# Reshaping the interface between a minibinder and a MOSC domain protein

The target was a MOSC domain-containing protein from Actinomycetes, and the sequence used may represent just one domain of it.

Target sequence: MRVEVTALLAASRHAYEGRPADGPRPDPEPPLRREVRVRAGHGIVGDRYAGRPAHARAAVTLLAAESLDHLRAVLGDAVDATPPAMRRNVVLRGAPVDALAAPGRGGTGALFALDSGDGPVRFRAHRAAAPCRWMDTEIGDGAWAALRGRGGVRCEPLDDGVLRLGSAELTILEPARAVPPDAGHGPSGGMSPPSAATT

The starting design, a minibinder of 84 residues: NDEDIENAFILYEMIEILEEMLIRLEEIMKKNKKNSKKVKKLIEEIYELISEVEFILETGNISEEEIKELQKIVEKLEKVVYSQ

This is the structural model for those sequences.
């Protein structure tokens, strides 16, 4: 499907060093990029989560630009509903971003490719990126509740490549699926970390 | 460090557990039960816990004491949710 990459973000530092009730802190550096380099199993070069093994399934976060539109529709046009306030890495317009996520425990997120002009970069979508209360402080009262189910998706990059602003092709290679056929999954039955599945 | 890696895995697993509780409570709400006010309150508590875990994951400030506290809260909440 044809989509647009409307924003790309990479930040070397965490912006929140306190509780949401402590208020916002200035961003230590401009996170917006015109292009980013993606490394398989690693993340976005220069991003705070890149190369962290525990975050491998969350190394690249996607957001629907339509989620920002929704914030403005619900809270008014004056709210700070911008890509930096959301801190997602890749903002896409025209993609079903939140539907890519794994639908519940034991489910599988979509396998998809994004090609913004330098060849396809494949991703495995994993869990939804849930909103948190600091978004009420950064964006405006009610943002946290308004973003439920609209917070974006945590993804694992499977290819090295480059993502650029502008027109792109998103291809869903495998749709998101509920509960896999081999689910030996008790209430205590978290399966092995994804790292155990390396080829 | 290795403790931070293990702590992050625990936090991601807590989110999975909390999201599963949401699915169950939403199914209960669909069945139009008379305890919908109590179920709505439980749903809001779960969203607040998910928000707190997401914030800890975003900041990278993970203490074993905070994780233990969250685990106790999630365990107590799990007992209440699955008794519905």
């Amino acid at each position: 499907m044809r989509v647009e990459v409307t924003a790309l973000l990479a930040a070397s530092r965490h912006a929140y060093e306190g509780r949401p009730a402590d208020g916002p802190r200035p961003d230590p550096e401009p996170p917006l990029r015109r292009e980013v380099r993606v490394r398989a199993g690693h993340g976005i070069v220069g991003d705070r989560y890149a190369g962290r093994p525990a975050h491998a399934r969350a190394a690249v976060t996607l957001l629907a630009a339509e989620s920002l539109d929704h914030l403005r529709a619900v809270l008014g046009d004056a709210v700070d509903a911008t890509p930096p306030a959301m801190r997602r890495n890749v903002v896409l317009r025209g993609a079903p971003v939140d539907a890519l996520a794994a639908p519940g425990r034991g489910g599988t997120g979509a396998l998809f490719a994004l090609d913004s002009g330098d060849g396809p970069v494949r991703f495995r979508a994993h869990r939804a990126a849930a909103p948190c209360r600091w978004m009420d402080t950064e964006i405006g009262d009610g943002a946290w509740a308004a973003l439920r189910g609209r917070g974006g998706v945590r993804c694992e990059p499977l290819d090295d490549g480059v993502l650029r602003l502008g027109s792109a092709e998103l291809t869903i290679l495998e749709p998101a699926r509920a509960v896999p056929p081999d689910a030996g999954h008790g209430p205590s039955g978290g399966m092995s970390p994804p790292s155990a599945a390396t080829t | 460090n290795d403790e931070d890696i293990e702590n992050a895995f625990i936090l991601y697993e807590m989110i999975e557990i909390l999201e599963e509780m949401l699915i169950r409570l939403e199914e209960i709400m669909k069945k139009n039960k008379k305890n919908s006010k109590k179920v709505k309150k439980l749903i809001e508590e779960i969203y607040e816990l998910i928000s707190e875990v997401e914030f800890i994951l975003e900041t990278g400030n993970i203490s074993e004491e905070e994780i233990k506290e969250l685990q106790k809260i999630v365990e107590k909440l799990e007992k209440v949710v699955y008794s519905q």

The site on the target consisted mostly of loops and was rich in arginine. Helix 1 of the binder ran past target residues A54, H55, R105 and R127. Helix 2 lay along the target's A130 to W134 stretch, reaching W144 and R148 at one end and Y16, R48 and Y49 at the other.

Every structure and binding outcome described here was computed, and none was measured. Each candidate was made from, and compared with, the best design at that point, called the parent sequence.

## Helix 1 beside target R105 and H55

The E20D variant showed essentially unchanged predicted binding to the target. Binder E20 had formed a hydrogen bond to the backbone of target R105. Aspartate, which carries the same carboxylate on a shorter arm, kept that bond and also rested against R105. Nearby, binder E19 gained packing against target R127, while binder E16 lost its salt bridge to it. Either acid appeared to serve at position 20, and the starting design remained the parent sequence.

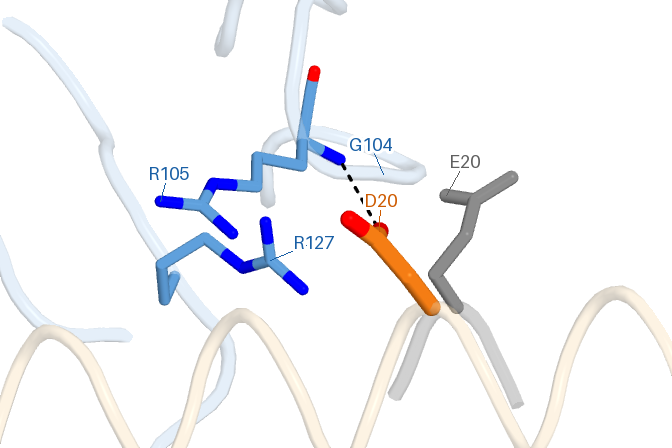
E20D near target G104, R105 and R127, with the old side chain in gray, the new one in orange and the target's residues in blue. In every panel, a dashed line is a polar contact in that particular model; the text follows the consensus of the predictions, so the two can differ.

Under Y12L, predicted binding was worse. Binder Y12 had hydrogen-bonded to target H55 and lain against H55, A58 and R154. The leucine variant could not be placed reliably on the target, so its contacts were unknown. Leucine is hydrophobic but has neither a hydroxyl nor a flat ring, which suggested that this position needed more than nonpolar bulk. Y12 was kept.

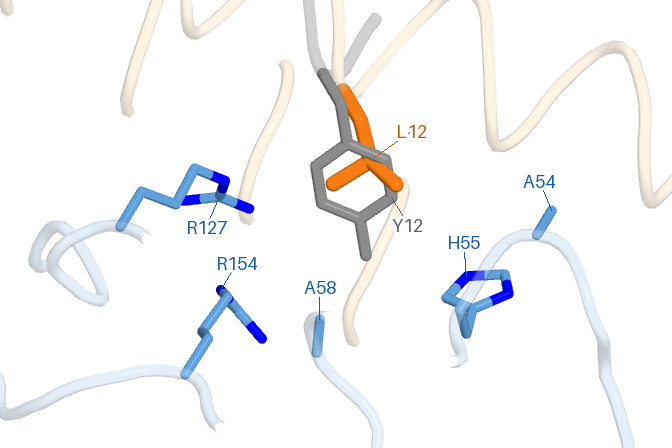
Y12L with target residues A54, H55, A58, R127 and R154.

## Helix 2 from target R148 to Y16, and binder position 12

Variant E44Y/F55H was classed by the prediction as strongly affinity-lowering. In the parent sequence, binder E44 formed a salt bridge with target R148, while binder F55 nestled among target Y16, G18, R19, P20, C132 and W134. No dependable arrangement of the new complex emerged. Removing the charge or making the ring smaller and more polar could each have done harm, but this candidate could not separate the two. Neither mutation was retained.

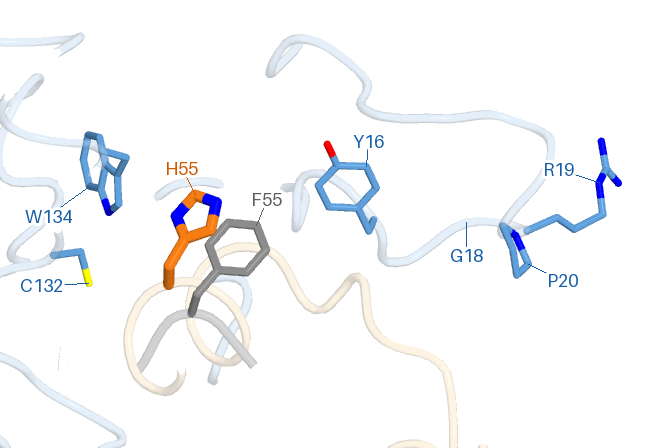
F55H among target residues Y16, G18, R19, P20, C132 and W134.

With E58L installed, the design was predicted to be a far inferior binder. Near the end of helix 2, binder E58 had paired with target R48, hydrogen-bonded to Y49 and leaned on Y16, while its backbone bonded to H14 and Y49. The variant's position on the target was uncertain. Leucine cannot make polar side-chain contacts, and its branched shape may also have fitted this spot poorly. The mutation was dropped.

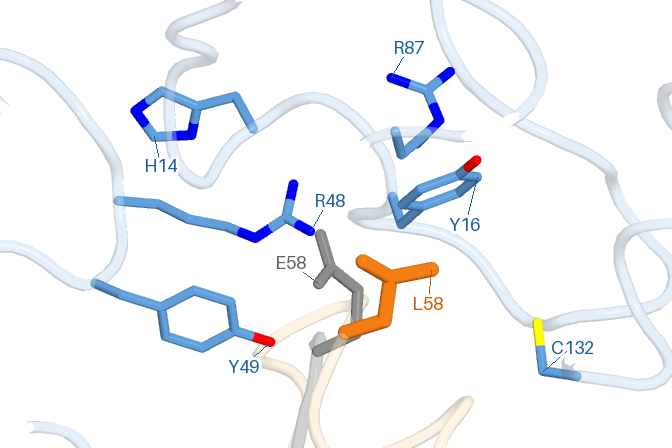
E58L with target residues H14, Y16, R48, Y49, R87 and C132.

T59S was probably a neutral change, according to the prediction. Binder T59 had rested against target Y16, whereas serine, lacking the methyl group, only grazed H14, Y16 and E17. The salt bridge between binder E16 and target R127 also disappeared. The threonine's packing therefore seemed to contribute little, and the parent sequence stayed as it was.

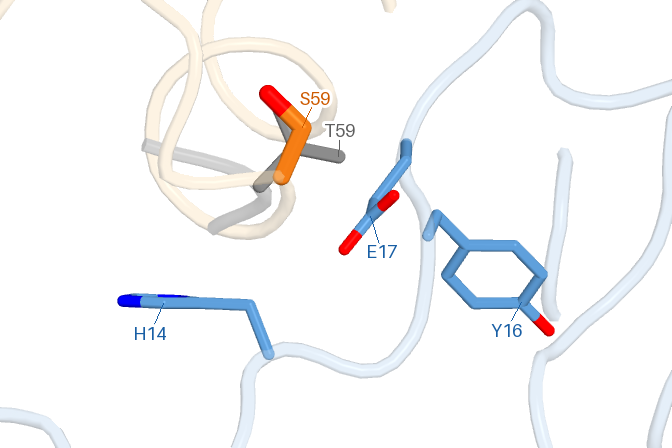
T59S beside target H14, Y16 and E17.

Carrying Y12Q/S51W, the binder was expected to attach much less firmly. Binder S51 had fitted against target C132 and W144 and hydrogen-bonded to the backbone of R133. Tryptophan may have been too large for so close an approach, while glutamine removed the ring that binder Y12 had laid against target H55. With no trustworthy model of the complex, either or both could have been responsible. The pair was discarded.

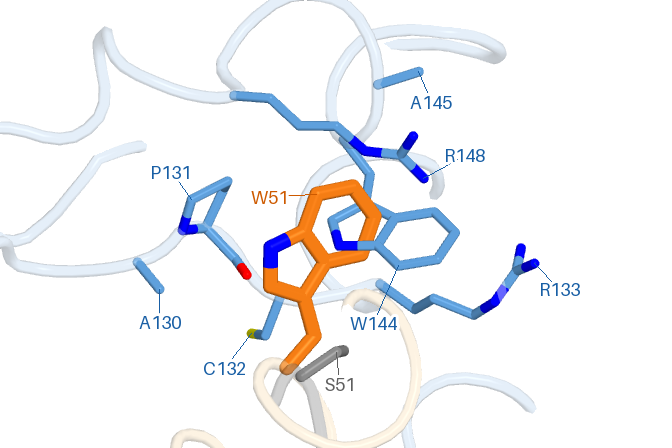
S51W laid onto the earlier design's pose, among target residues including C132, R133, W144 and R148.

The E44Q variant showed reduced binding in the prediction. Glutamine is about the size of glutamate but neutral, and in place of the salt bridge to target R148 it only brushed R133, W144 and R148. Elsewhere, binder L57 lost its backbone hydrogen bond to target Y49, and binder E20 gained packing against target R105. Because the shape changed so little, the lost charge was the likeliest cause. E44 stayed.

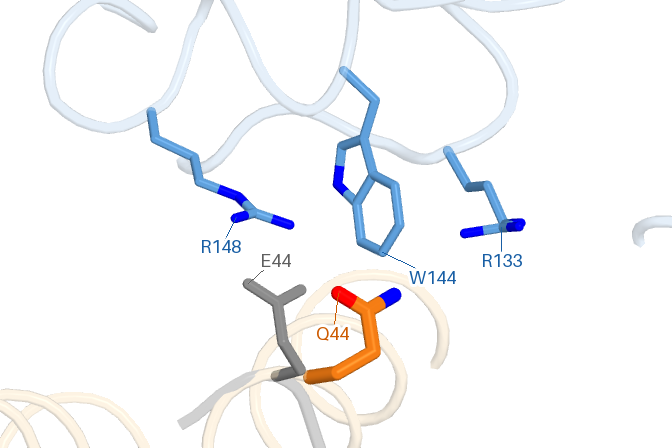
E44Q near target R133, W144 and R148.

Under F55K, modelled binding was far worse. The phenylalanine ring of the binder had occupied a largely nonpolar patch lined by target Y16, P20, C132 and W134, and the lysine variant had no well-defined placement. A flexible, charged chain was probably a poor substitute for a flat ring there, particularly with target R19 nearby. The mutation was not carried forward.

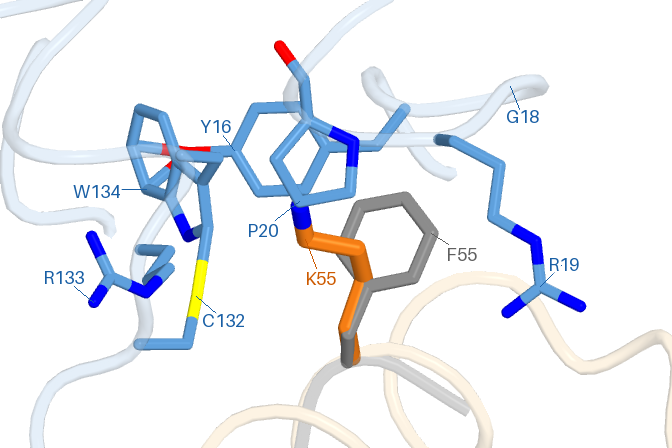
F55K laid onto the earlier design's pose, with target residues including Y16, R19, P20, C132 and W134.

Variant Y12R/E52Y was computed to be strongly affinity-lowering. Binder E52 had made no consistent contact with the target, whereas Y12 had engaged H55, A58 and R154. The new contacts could not be established. Arginine at position 12 might have been repelled by target R154, but E52Y also removed an acid from a binder facing a basic site, so neither mutation could be singled out. The starting design was still the parent sequence.

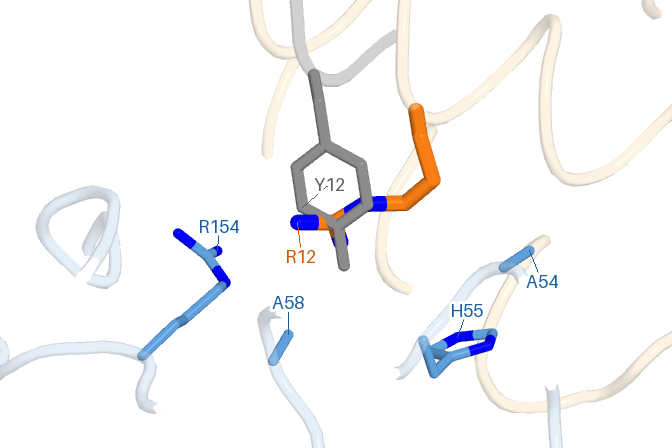
Y12R with target A54, H55, A58 and R154.

## The target's R52 loop, W134 patch and R127 strand

With I5E installed, the design was predicted to be a superior binder. Early in helix 1, binder I5 had simply touched target A54. Glutamate lay along target R52, formed a salt bridge with it and hydrogen-bonded to the backbone of A54. The gain plausibly came from engaging polar groups that isoleucine could not use. I5E entered the parent sequence.

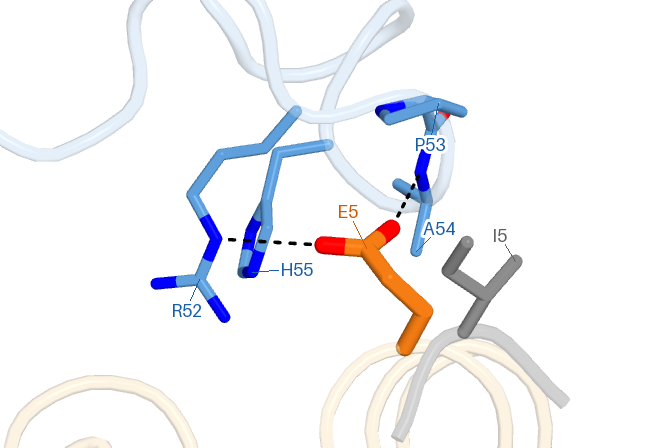
I5E beside target R52, P53, A54 and H55.

F55H, added to the I5E parent sequence, was predicted to give a worse binder. In this background, binder F55 contacted target Y16, P20, C132 and W134, while histidine kept only Y16. The smaller, more polar ring apparently covered the patch less well in this complex, and F55 was retained.

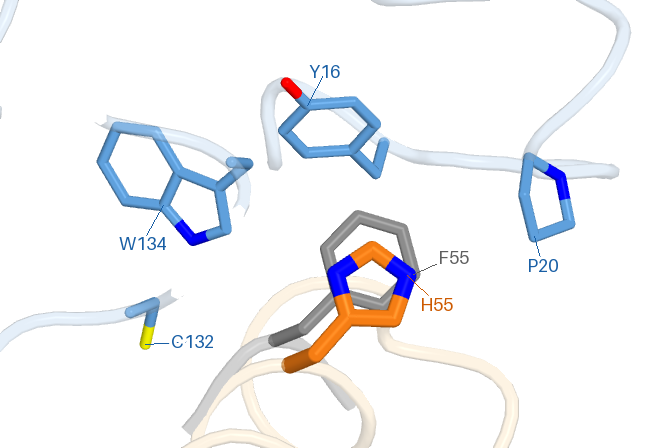
F55H with target Y16, P20, C132 and W134.

Carrying E16D, the binder was expected to attach more firmly. In the I5E parent sequence, binder E16 lay against target R127 without the salt bridges it had made in the starting design. Aspartate kept the packing and formed a salt bridge with R127, and binder Y12 also settled against that arginine. Binder E13 and E19, however, lost their salt bridges to target R105 and R127, respectively. The shorter acid may have held R127 in a more favorable position, though the contacts alone did not explain the net gain. The parent sequence became I5E/E16D.

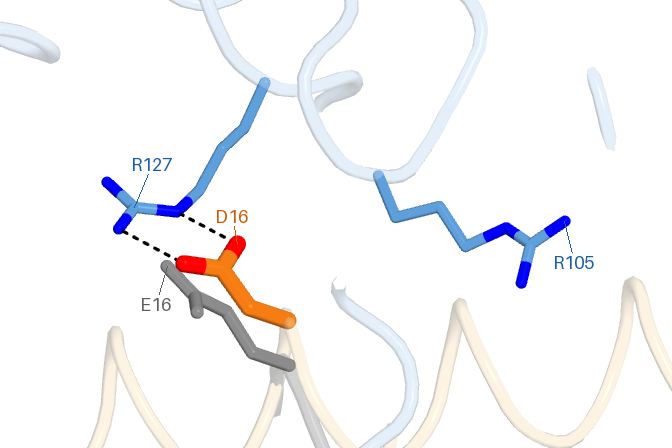
E16D near target R105 and R127.

The F55H variant of this new parent sequence showed about the same predicted binding. Here binder F55 contacted target Y16 and W134. Histidine sat against Y16, P20 and W134 and hydrogen-bonded to W134 and the backbone of G18. Finding partners for its ring nitrogens may have offset the cost of placing them in the patch. The same mutation had thus fared differently in backgrounds that differed only on the other helix. As it offered no advantage, F55 stayed.

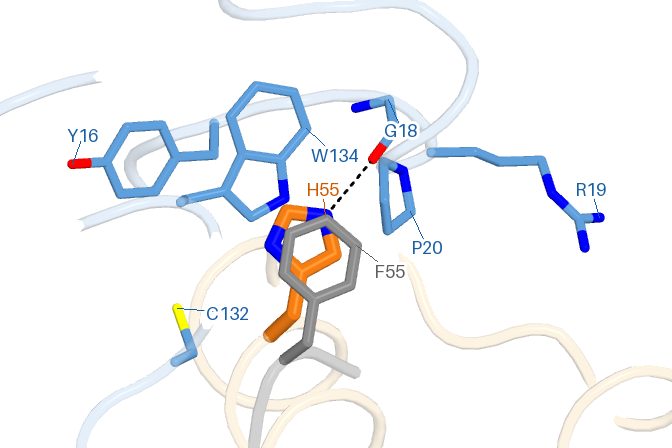
F55H surrounded by target Y16, G18, R19, P20, C132 and W134.

## Packing around target A54, A130 and Y16

Under A8L, predicted binding was essentially unaffected. Binder A8, on helix 1, had scarcely reached target A54 and H55, and leucine made fuller contact with both. Binder E13 regained its salt bridge to target R105 and binder Y82 met target P187, while binder L57 lost its backbone bond to target Y49. Added contact did not translate into a better prediction, and A8L was left out.

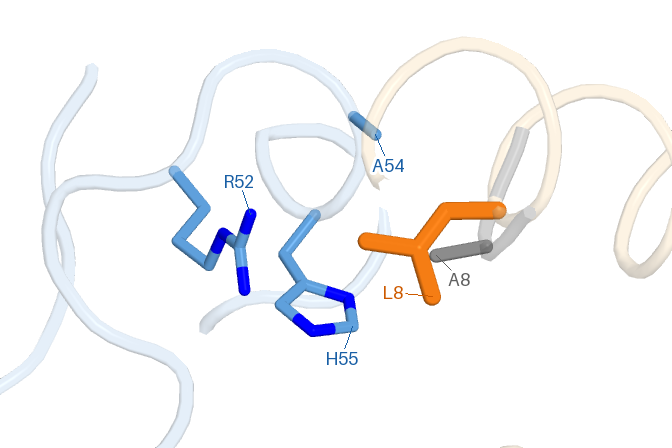
A8L beside target R52, A54 and H55.

Variant I50Q/E58A was predicted to be affinity-enhancing. On helix 2, binder I50 had only skimmed target A130, whereas glutamine packed against it. Alanine at position 58 gave up the glutamate's salt bridge to target R48 and its hydrogen bonds to H14 and Y49, resting on Y16 instead. Binder I15 also gained contact with target R127. Neither mutation was tested alone, so neither could take the credit. The result did show that an acid at position 58 was dispensable in this background, suggesting that the earlier leucine may have suffered from its shape or its different background. Both mutations were kept.

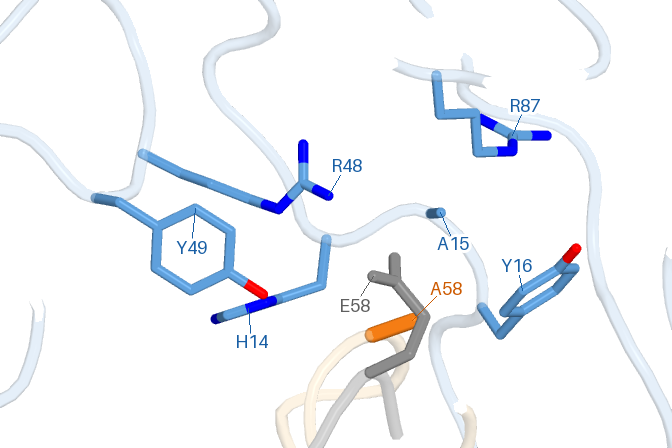
E58A with target H14, A15, Y16, R48, Y49 and R87.

## The whole interface

The best design overall was I5E/E16D/I50Q/E58A. It was predicted to bind far better than the starting design, and its interface was modelled with confidence.

Final sequence: NDEDEENAFILYEMIDILEEMLIRLEEIMKKNKKNSKKVKKLIEEIYELQSEVEFILATGNISEEEIKELQKIVEKLEKVVYSQ

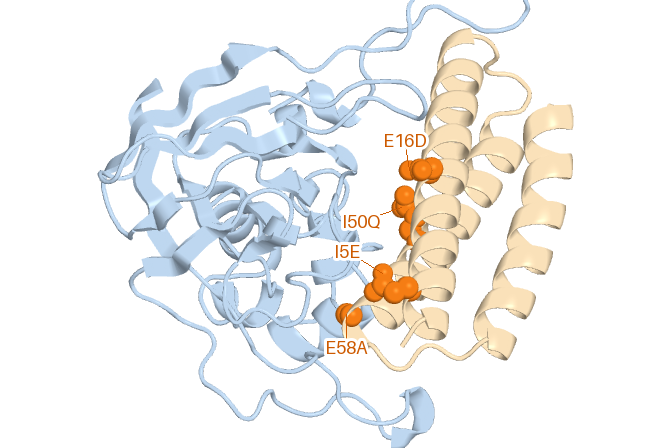
The whole final complex, with the target in pale blue, the binder in pale orange and the side chains that differ from the start as orange spheres.

The predictions favored a binder that met this target's arginines with well-placed acids. On helix 1, that meant glutamate at position 5 for target R52, and aspartate in preference to glutamate at position 16 for target R127, while either acid served at position 20. On helix 2, glutamate at position 44 suited target R148 better than its neutral amide did. Binder E13, E48 and E54 also paired with target R105, R133 and R154, respectively, although they were never varied.

Aromatic rings appeared to carry much of the packing. The predictions favored tyrosine at binder position 12, against target H55 and R154, and every candidate that replaced it fared worse. At position 55 they favored phenylalanine against target Y16 and W134, with histidine matching it in only one background. Glutamine at position 50 and alanine at position 58 were favored as a pair, and the mutations tried at positions 8 and 59 mattered little.

The predictions argued against leucine at binder positions 12 or 58, lysine at 55 and loss of the charge at 44. More tentatively, since the mutations were seen only in pairs, they also argued against arginine at 12 and against a bulky replacement for the small, hydrogen-bonding serine at 51.